Q: The target is the Proteinase inhibitor I42 chagasin domain-containing protein from Methanomicrobiales, and the binder is a minibinder of 81 residues.

Target sequence: MCLLGAGCTSQPTEEGTPTATPTPAETATPAPAAEYVFNETNNNETVTLPAGSEITISLDENPTTGYEWNVTSSAGLEYVNDTYIAPETGLVGAGGVHVWEYTAAEKGAGEFSAIYKRSWEETTGNETTFSMTFTIE

Starting binder sequence: SLYERRLFNAIFKEFQKVYYVLKKLGDEEGIEELYIEYAYIFKYYFGDKAEEIFKNVEENTDDEEIKEIAKMMIYYIKLLQ

Folding the sequences together gives this model.
Amino acid sequence: MCLLGAGCTSQPTEEGTPTATPTPAETATPAPAAEYVFNETNNNETVTLPAGSEITISLDENPTTGYEWNVTSSAGLEYVNDTYIAPETGLVGAGGVHVWEYTAAEKGAGEFSAIYKRSWEETTGNETTFSMTFTIE
Amino acid sequence: SLYERRLFNAIFKEFQKVYYVLKKLGDEEGIEELYIEYAYIFKYYFGDKAEEIFKNVEENTDDEEIKEIAKMMIYYIKLLQ
């Protein structure tokens, strides 16, 4: 109620734009398709996004060590491309970033999972992993 | 360059595949022979840059075994000069 500061201390409200009354009973329209960018800070997160959205995942990688991200699942996502971006210094031996691009083409569940390992060695269960799930609406 | 990076990584990956097998077997003579062989190969493809590249590898990895490999490769590259 205190929208105006006539001696009223209003809190900056987060998210809650407080006005959406009486919305029809229909399911709210999903946000428009957009580009969504993720990195290591999004590990183990579940994200809801509209069908048609673009998904970019950027993970640090140093292939000089023999380690590379091995994608173990991209179920529910349409692959677009992936590339390795070398560090700005250009030094051989320094690590860079591996970037994957997907389209969330169809409504449903999506998944991206990867394991950071040498591809010629057996998986031990102690490897660094990255995983995200998506609710595509 | 992109070409140099890809070439280095391809060669060093082949080295590693053999190295870790030999290490698991405890084959110290085989490891020394592998270092000598690959020191020649790295010198052939990268010339004087070979040593600099391995210094960069040493500085940019948290993998202690890879650090030791880089140090030893530098040692053998210098011995072949």

The structures here are computed models, and every effect on binding is a prediction drawn from them, not a measurement. The first candidate carries Q16->S. In the parent, Q16 sits on the binder's helix 1, hydrogen-bonds to the backbone of the target's T64 and to target R118, and rests against target W120. What does the shorter side chain do?

A: It is predicted to be deleterious, so the parent stays as it is. The model finds no settled position for S16 against the target. Serine is still polar but much shorter than glutamine, so it probably cannot span the same set of partners.

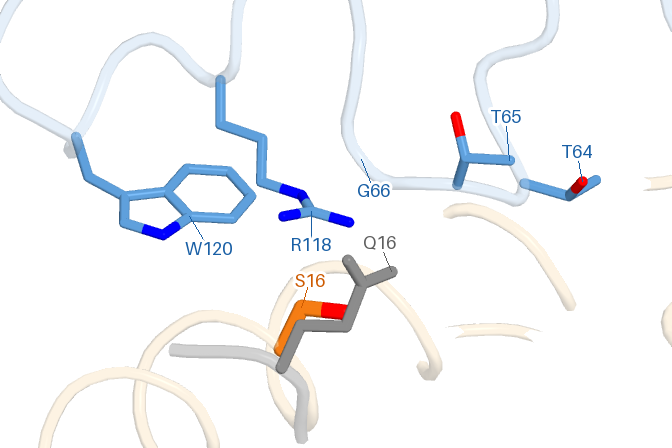
Close-up of Q16->S, with the old side chain in gray, the new one in orange and target residues T64, T65, G66, R118 and W120 in blue. These views use one predicted model apiece and draw its polar contacts as dashes; the text counts only contacts that most of the models share.

Q: One position along on helix 1 is K17, whose side chain lies against target W120. The next candidate has K17->N. How does it compare with the same parent?

A: The candidate scores below the parent, and K17 is kept. N17 has no reliably modeled placement at the interface. Asparagine is shorter than lysine and carries no charge; the loss of length, and with it cover over the tryptophan ring, is a likely reason for the drop.

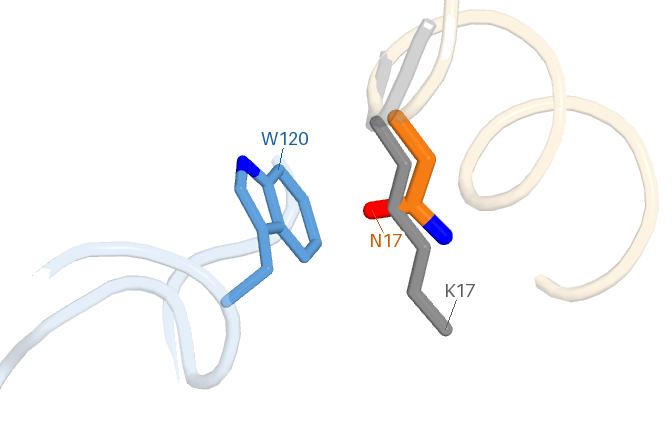
Close-up of K17->N beside target W120.

Q: N9 is also on helix 1, where it hydrogen-bonds to target T64. The mutation is N9->V, which gives up that polar group for a small branched hydrophobic one. What is the prediction?

A: This candidate is predicted to bind more tightly than the parent, and V9 is carried forward. The valine sits against target P63 and T64. A plausible reason is that a nonpolar side chain suits the proline and the methyl group of the threonine better than asparagine does, even at the cost of a hydrogen bond.

Some neighbors shift too. R5 moves its contact from target A86 to Y84, Q16 now bonds to the backbone of T65 instead of T64, N56 gains contact with G93, and F12 loses its contact with T64.

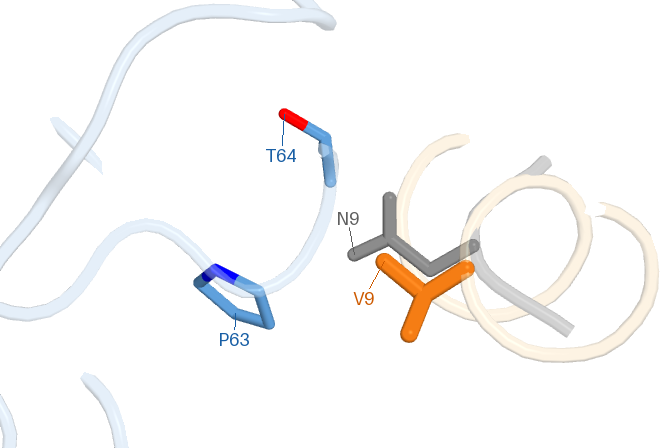
Close-up of N9->V beside target P63 and T64.

Q: With V9 in the parent, attention moves to D63, in a binder loop. It forms a salt bridge with target R118, and it both hydrogen-bonds to and touches target Y67. The candidate has D63->W. What happens when a small acid becomes the largest aromatic side chain?

A: The prediction is strongly deleterious, and D63 remains. No dependable position emerges for W63. The mutation removes the negative charge that paired with R118 and adds a great deal of bulk, and either change could contribute; this candidate alone cannot separate them.

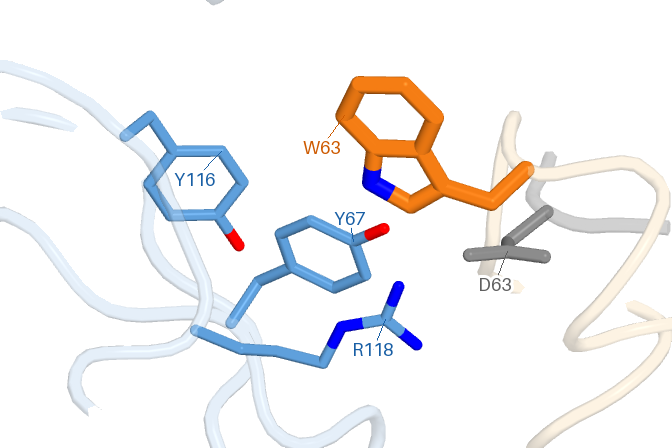
Close-up of D63->W with target Y67, Y116 and R118.

Q: F8, on helix 1, lies against target T64 and V92. Consider F8->E, which puts a charge where there was an aromatic ring.

A: It scores far below the parent, which is unchanged. The model cannot place E8 with any confidence. Glutamate is charged and prefers water, so it is probably a poor partner for V92, a purely hydrophobic residue.

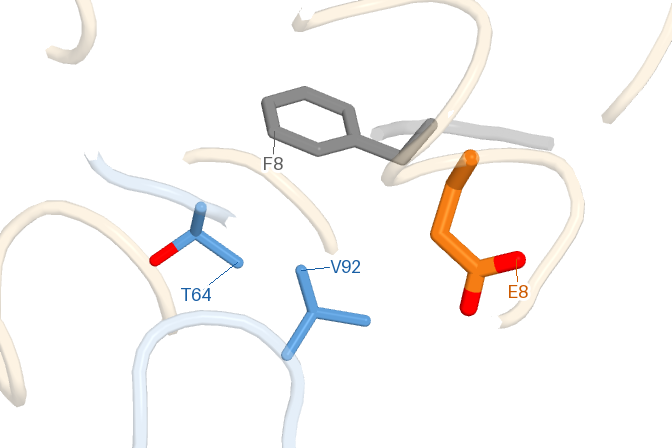
Close-up of F8->E beside target T64 and V92.

Q: E4 is near the start of helix 1 and has only a marginal contact with target V92. What does E4->H do?

A: It is predicted to be neutral, and the parent keeps E4. H4 has no stable contact with the target, while the neighboring R5 picks up one with V92. Since E4 contributed so little contact to begin with, there was probably little to lose.

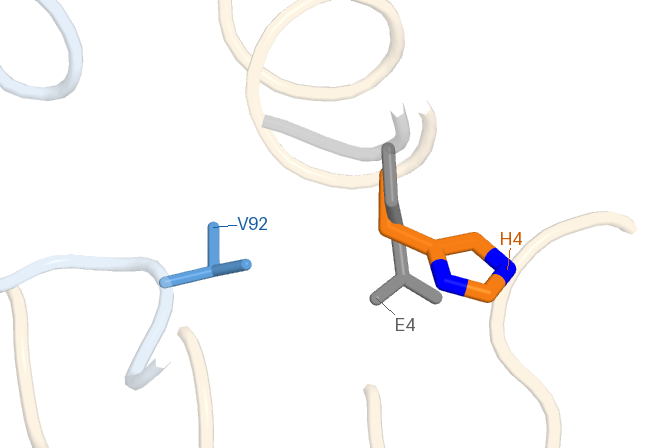
Close-up of E4->H near target V92.

Q: Back to Q16. In the current parent it hydrogen-bonds to the backbone of target T65 and lies against W120. The candidate has Q16->F, an aromatic residue facing a tryptophan. Does that pay?

A: No: the candidate is predicted to bind much more weakly, and Q16 stays. F16 has no trustworthy placement in the model. Phenylalanine might look like a natural partner for W120, but its side chain cannot form hydrogen bonds, so the link to the T65 backbone has no replacement. That loss is a likely part of the problem, and the added bulk may be another.

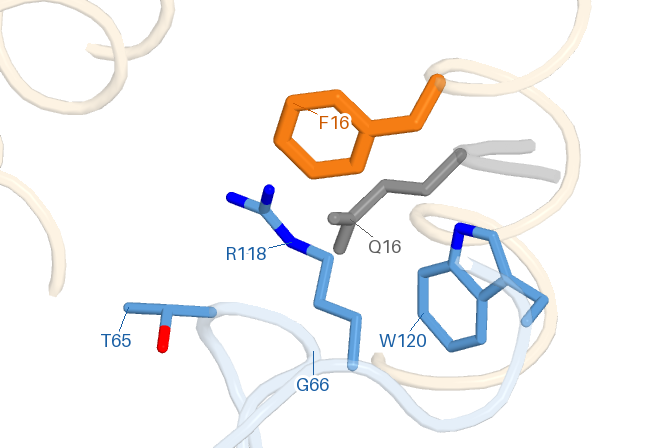
Close-up of Q16->F with target T65, G66, R118 and W120.

Q: R5, on helix 1, touches target Y84 in this parent. The next candidate replaces its positive charge with a neutral amide, R5->Q.

A: There is no meaningful difference from the parent, and R5 is retained. Q5 still reaches Y84 and also contacts T64. The charge therefore does not seem to be essential here, which fits the fact that the arginine has no acidic partner among its modeled contacts.

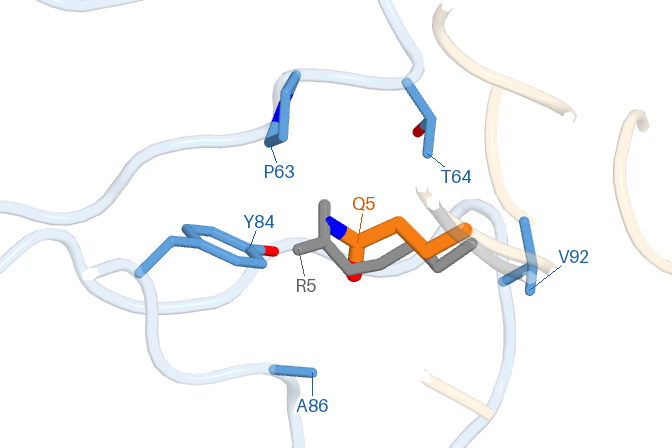
Close-up of R5->Q with target P63, T64, Y84, A86 and V92.

Q: The same R5, with the same contact to target Y84, can be cut back further. What about R5->T?

A: This candidate also scores level with the parent, so R5 remains. T5 makes only slight contact with T64, Y84 and V92. Elsewhere, Q16 gains a hydrogen bond to target R118. The position appears to tolerate a shorter side chain, though the gain at Q16 may offset some loss.

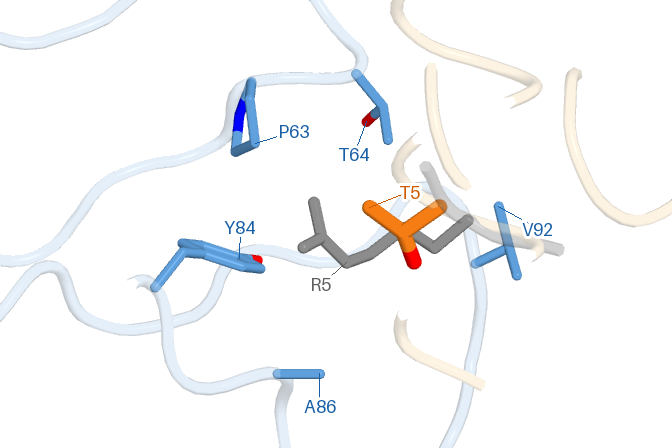
Close-up of R5->T with target P63, T64, Y84, A86 and V92.

Q: Now D63 again, with its salt bridge to target R118 and its hydrogen bond and contact with Y67. The mutation is D63->S: still small, still polar, but uncharged.

A: It is predicted to be deleterious, and D63 is kept. S63 only grazes Y67. The binder's E65 forms a salt bridge with R118 in this model, yet that does not rescue the prediction. The weaker contact with Y67 is a reasonable suspect.

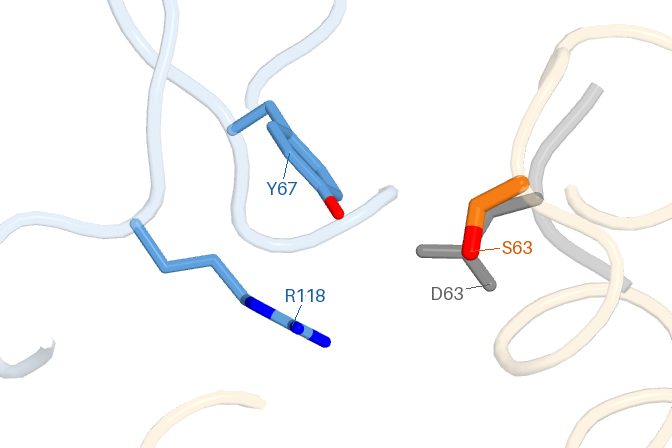
Close-up of D63->S beside target Y67 and R118.

Q: N60 is on helix 3. Its own backbone hydrogen-bonds to target N62, and its side chain rests on target A94. What does N60->Q, one carbon longer, change?

A: The prediction is neutral, so N60 stays. Q60 keeps the contact with A94 but loses the backbone hydrogen bond to N62. Meanwhile R5 gives up its contact with Y84 and hydrogen-bonds to the backbone of target L91 and A94. Those new bonds may compensate for the lost one, although the contacts alone cannot settle that.

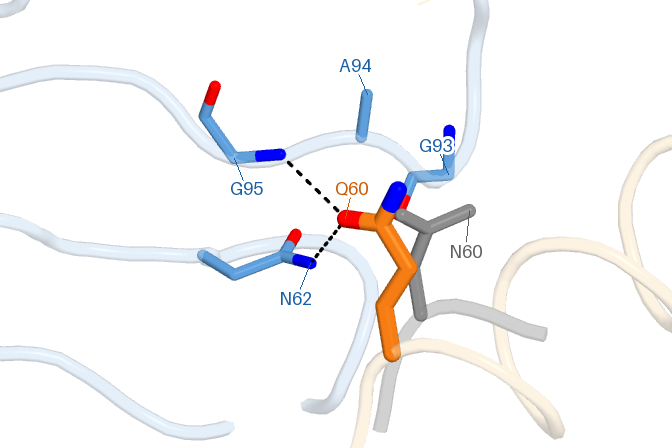
Close-up of N60->Q with target N62, G93, A94 and G95.

Q: K17, still lying against target W120, gets a different replacement: K17->I, which trades a long charged chain for a hydrophobic one.

A: This one is about even with the parent, and K17 is retained. I17 holds the contact with W120, and Q16 gains a hydrogen bond to target R118. Set beside K17->N, the result suggests that covering the tryptophan matters more here than carrying a positive charge.

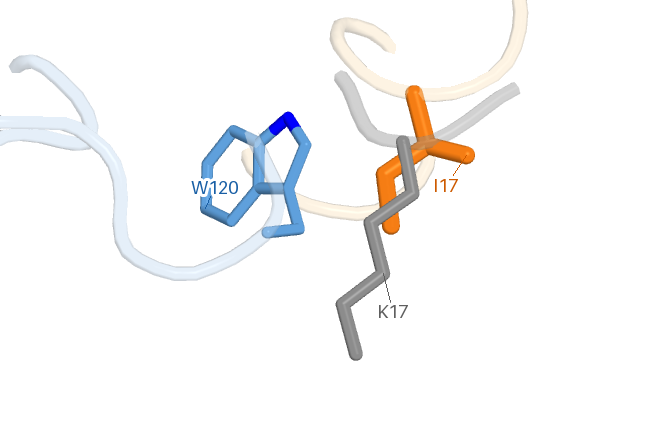
Close-up of K17->I beside target W120.

Q: E4, with its faint contact to target V92, can also be trimmed to almost nothing. How does E4->A fare?

A: Again the prediction is neutral, and E4 remains. A4 touches V92 as lightly as the glutamate did. Neither the charge nor the length of E4 seems to be doing much for predicted binding.

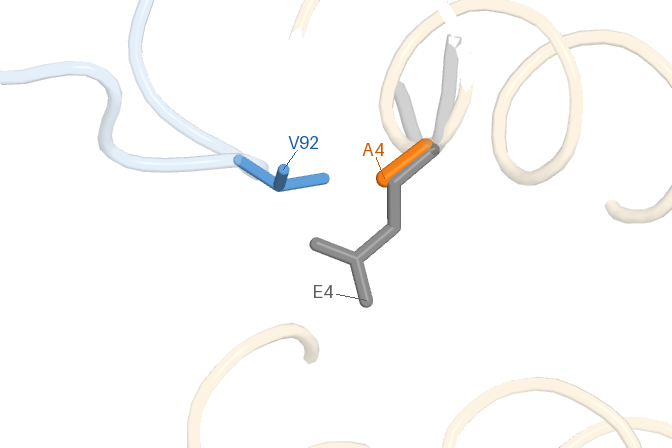
Close-up of E4->A near target V92.

Q: D63 comes up once more, with the same salt bridge to target R118 and the same hydrogen bond and contact with Y67. The candidate has D63->Y, an aromatic residue that also carries a hydroxyl group.

A: The candidate scores above the parent, and Y63 joins V9 in the new one. Y63 gives up the salt bridge and lies against target Y67 and Y116. Contact between aromatic side chains is a likely source of the gain. It isn't a general license for large rings, since D63->W did very badly; tyrosine is smaller than tryptophan, and that may be what lets it settle.

Two other contacts appear alongside: Q16 hydrogen-bonds to R118, and I66 touches T65.

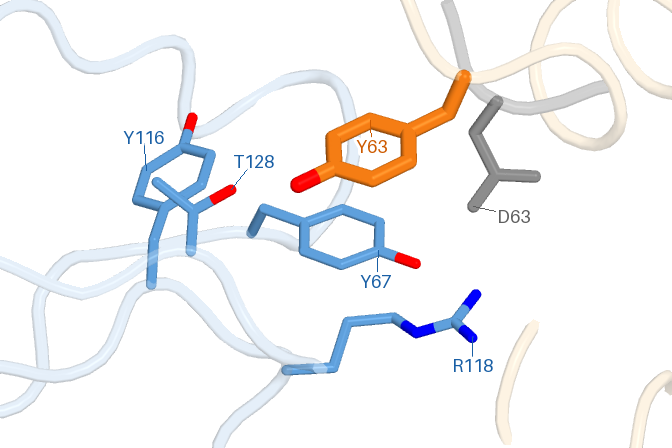
Close-up of D63->Y with target Y67, Y116, R118 and T128.

Q: The parent now holds V9 and Y63. F8 still lies against target T64 and V92. What if it stays hydrophobic but shrinks, with F8->V?

A: It is predicted to bind more weakly than the parent, so F8 stays. V8 touches the same two residues, T64 and V92. Valine is a good deal smaller, so it probably buries less surface against them. The drop is less severe than with glutamate, which is consistent with this spot wanting a side chain that is both hydrophobic and large.

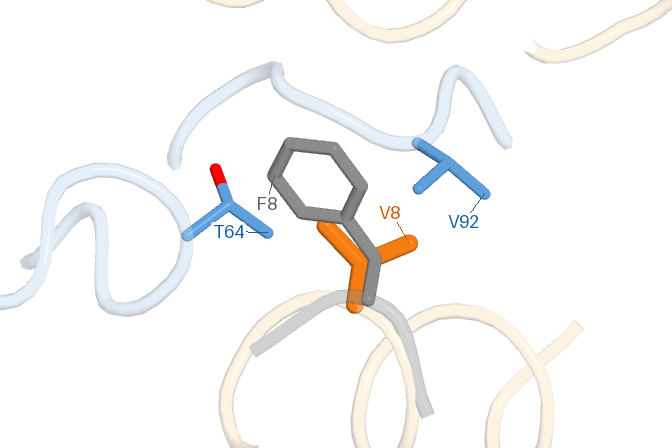
Close-up of F8->V beside target T64 and V92.

Q: Y20, further along helix 1, hydrogen-bonds to target R118 and rests against it. The mutation is Y20->D, which removes the ring and adds a negative charge close to target E121, itself negative.

A: The prediction is beneficial, and D20 is carried forward with V9 and Y63. The modeled contacts do not explain it. Both listed interactions with R118 disappear, and the only new feature is the proximity of two like charges, D20 and E121, which would normally count against a design. The cause is best left open.

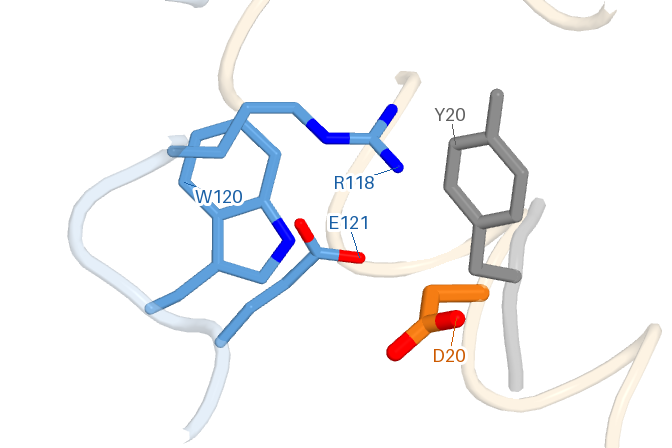
Close-up of Y20->D with target R118, W120 and E121.

Q: From the parent with V9, Y63 and D20, there is one more candidate at Q16, which hydrogen-bonds to the T65 backbone and to R118 and lies against W120. The mutation is Q16->L, similar in size but unable to hydrogen-bond through its side chain.

A: It scores below the parent, and Q16 stays. L16 keeps the contact with W120 but loses both hydrogen bonds. New contacts elsewhere, F12 with T64 and a salt bridge from K13 to target E68, do not make up the difference. The likely lesson is that touching the tryptophan is not enough at this position.

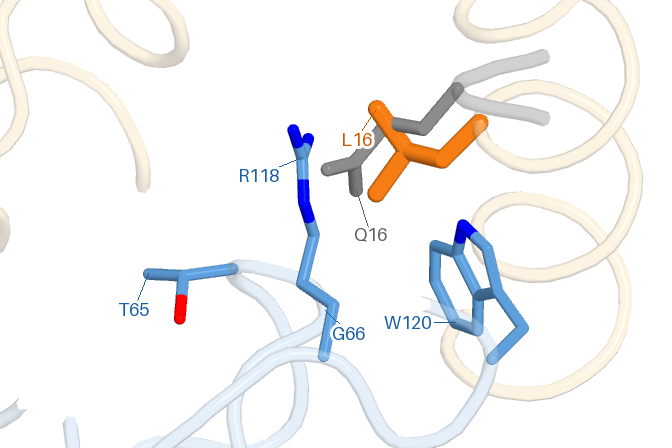
Close-up of Q16->L with target T65, G66, R118 and W120.

Q: That was the last candidate. Which design is best overall, and how far is it from the start?

A: The best is the parent carrying N9->V, D63->Y and Y20->D. It is predicted to bind far more tightly than the starting design, and its interface is modeled with confidence. Whether it binds in reality is unknown.

Final binder sequence: SLYERRLFVAIFKEFQKVYDVLKKLGDEEGIEELYIEYAYIFKYYFGDKAEEIFKNVEENTDYEEIKEIAKMMIYYIKLLQ

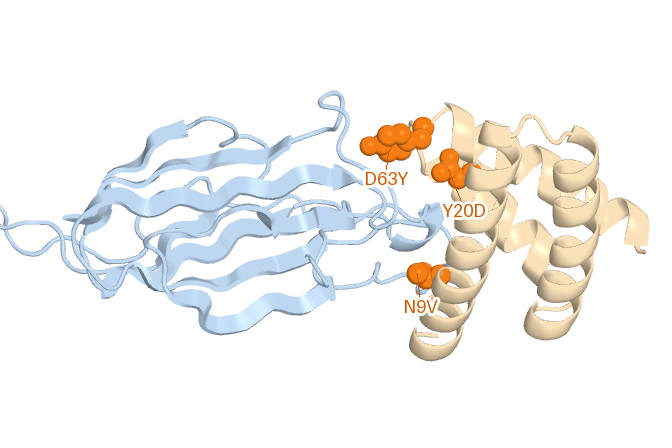
The whole final complex, with the target in pale blue, the binder in pale orange and the side chains that differ from the start as orange spheres.

Q: So what does this target want from a binder?

A: The predictions favor a helix 1 that presents different chemistry at different points. Position 8 needs a large hydrophobic side chain against target T64 and V92: valine is too little, and a charge is much worse. Position 9 favors a small hydrophobic residue against P63 and T64, at least over asparagine.

Position 16 calls for glutamine, which combines hydrogen bonds to the T65 backbone and R118 with contact to W120. Serine, leucine and phenylalanine all score lower, so neither polarity nor greasy contact seems to suffice alone. At position 17, the side chain should cover W120; lysine and isoleucine do so about equally well, while asparagine does not.

In the loop, position 63 favors tyrosine against Y67 and Y116. Aspartate is acceptable but weaker, serine is worse, and tryptophan is the one to avoid.

Positions 4 and 5 are forgiving in the changes tried, as is N60->Q, so they are reasonable places to adjust other properties. Aspartate at position 20 is favored over tyrosine, but with no clear reason and with E121 nearby, it is a result to use cautiously rather than a rule to copy. Other modeled contacts, such as I53 with V92, N56 with the V92 backbone and E65 with R118, look useful, but no mutation tests them directly.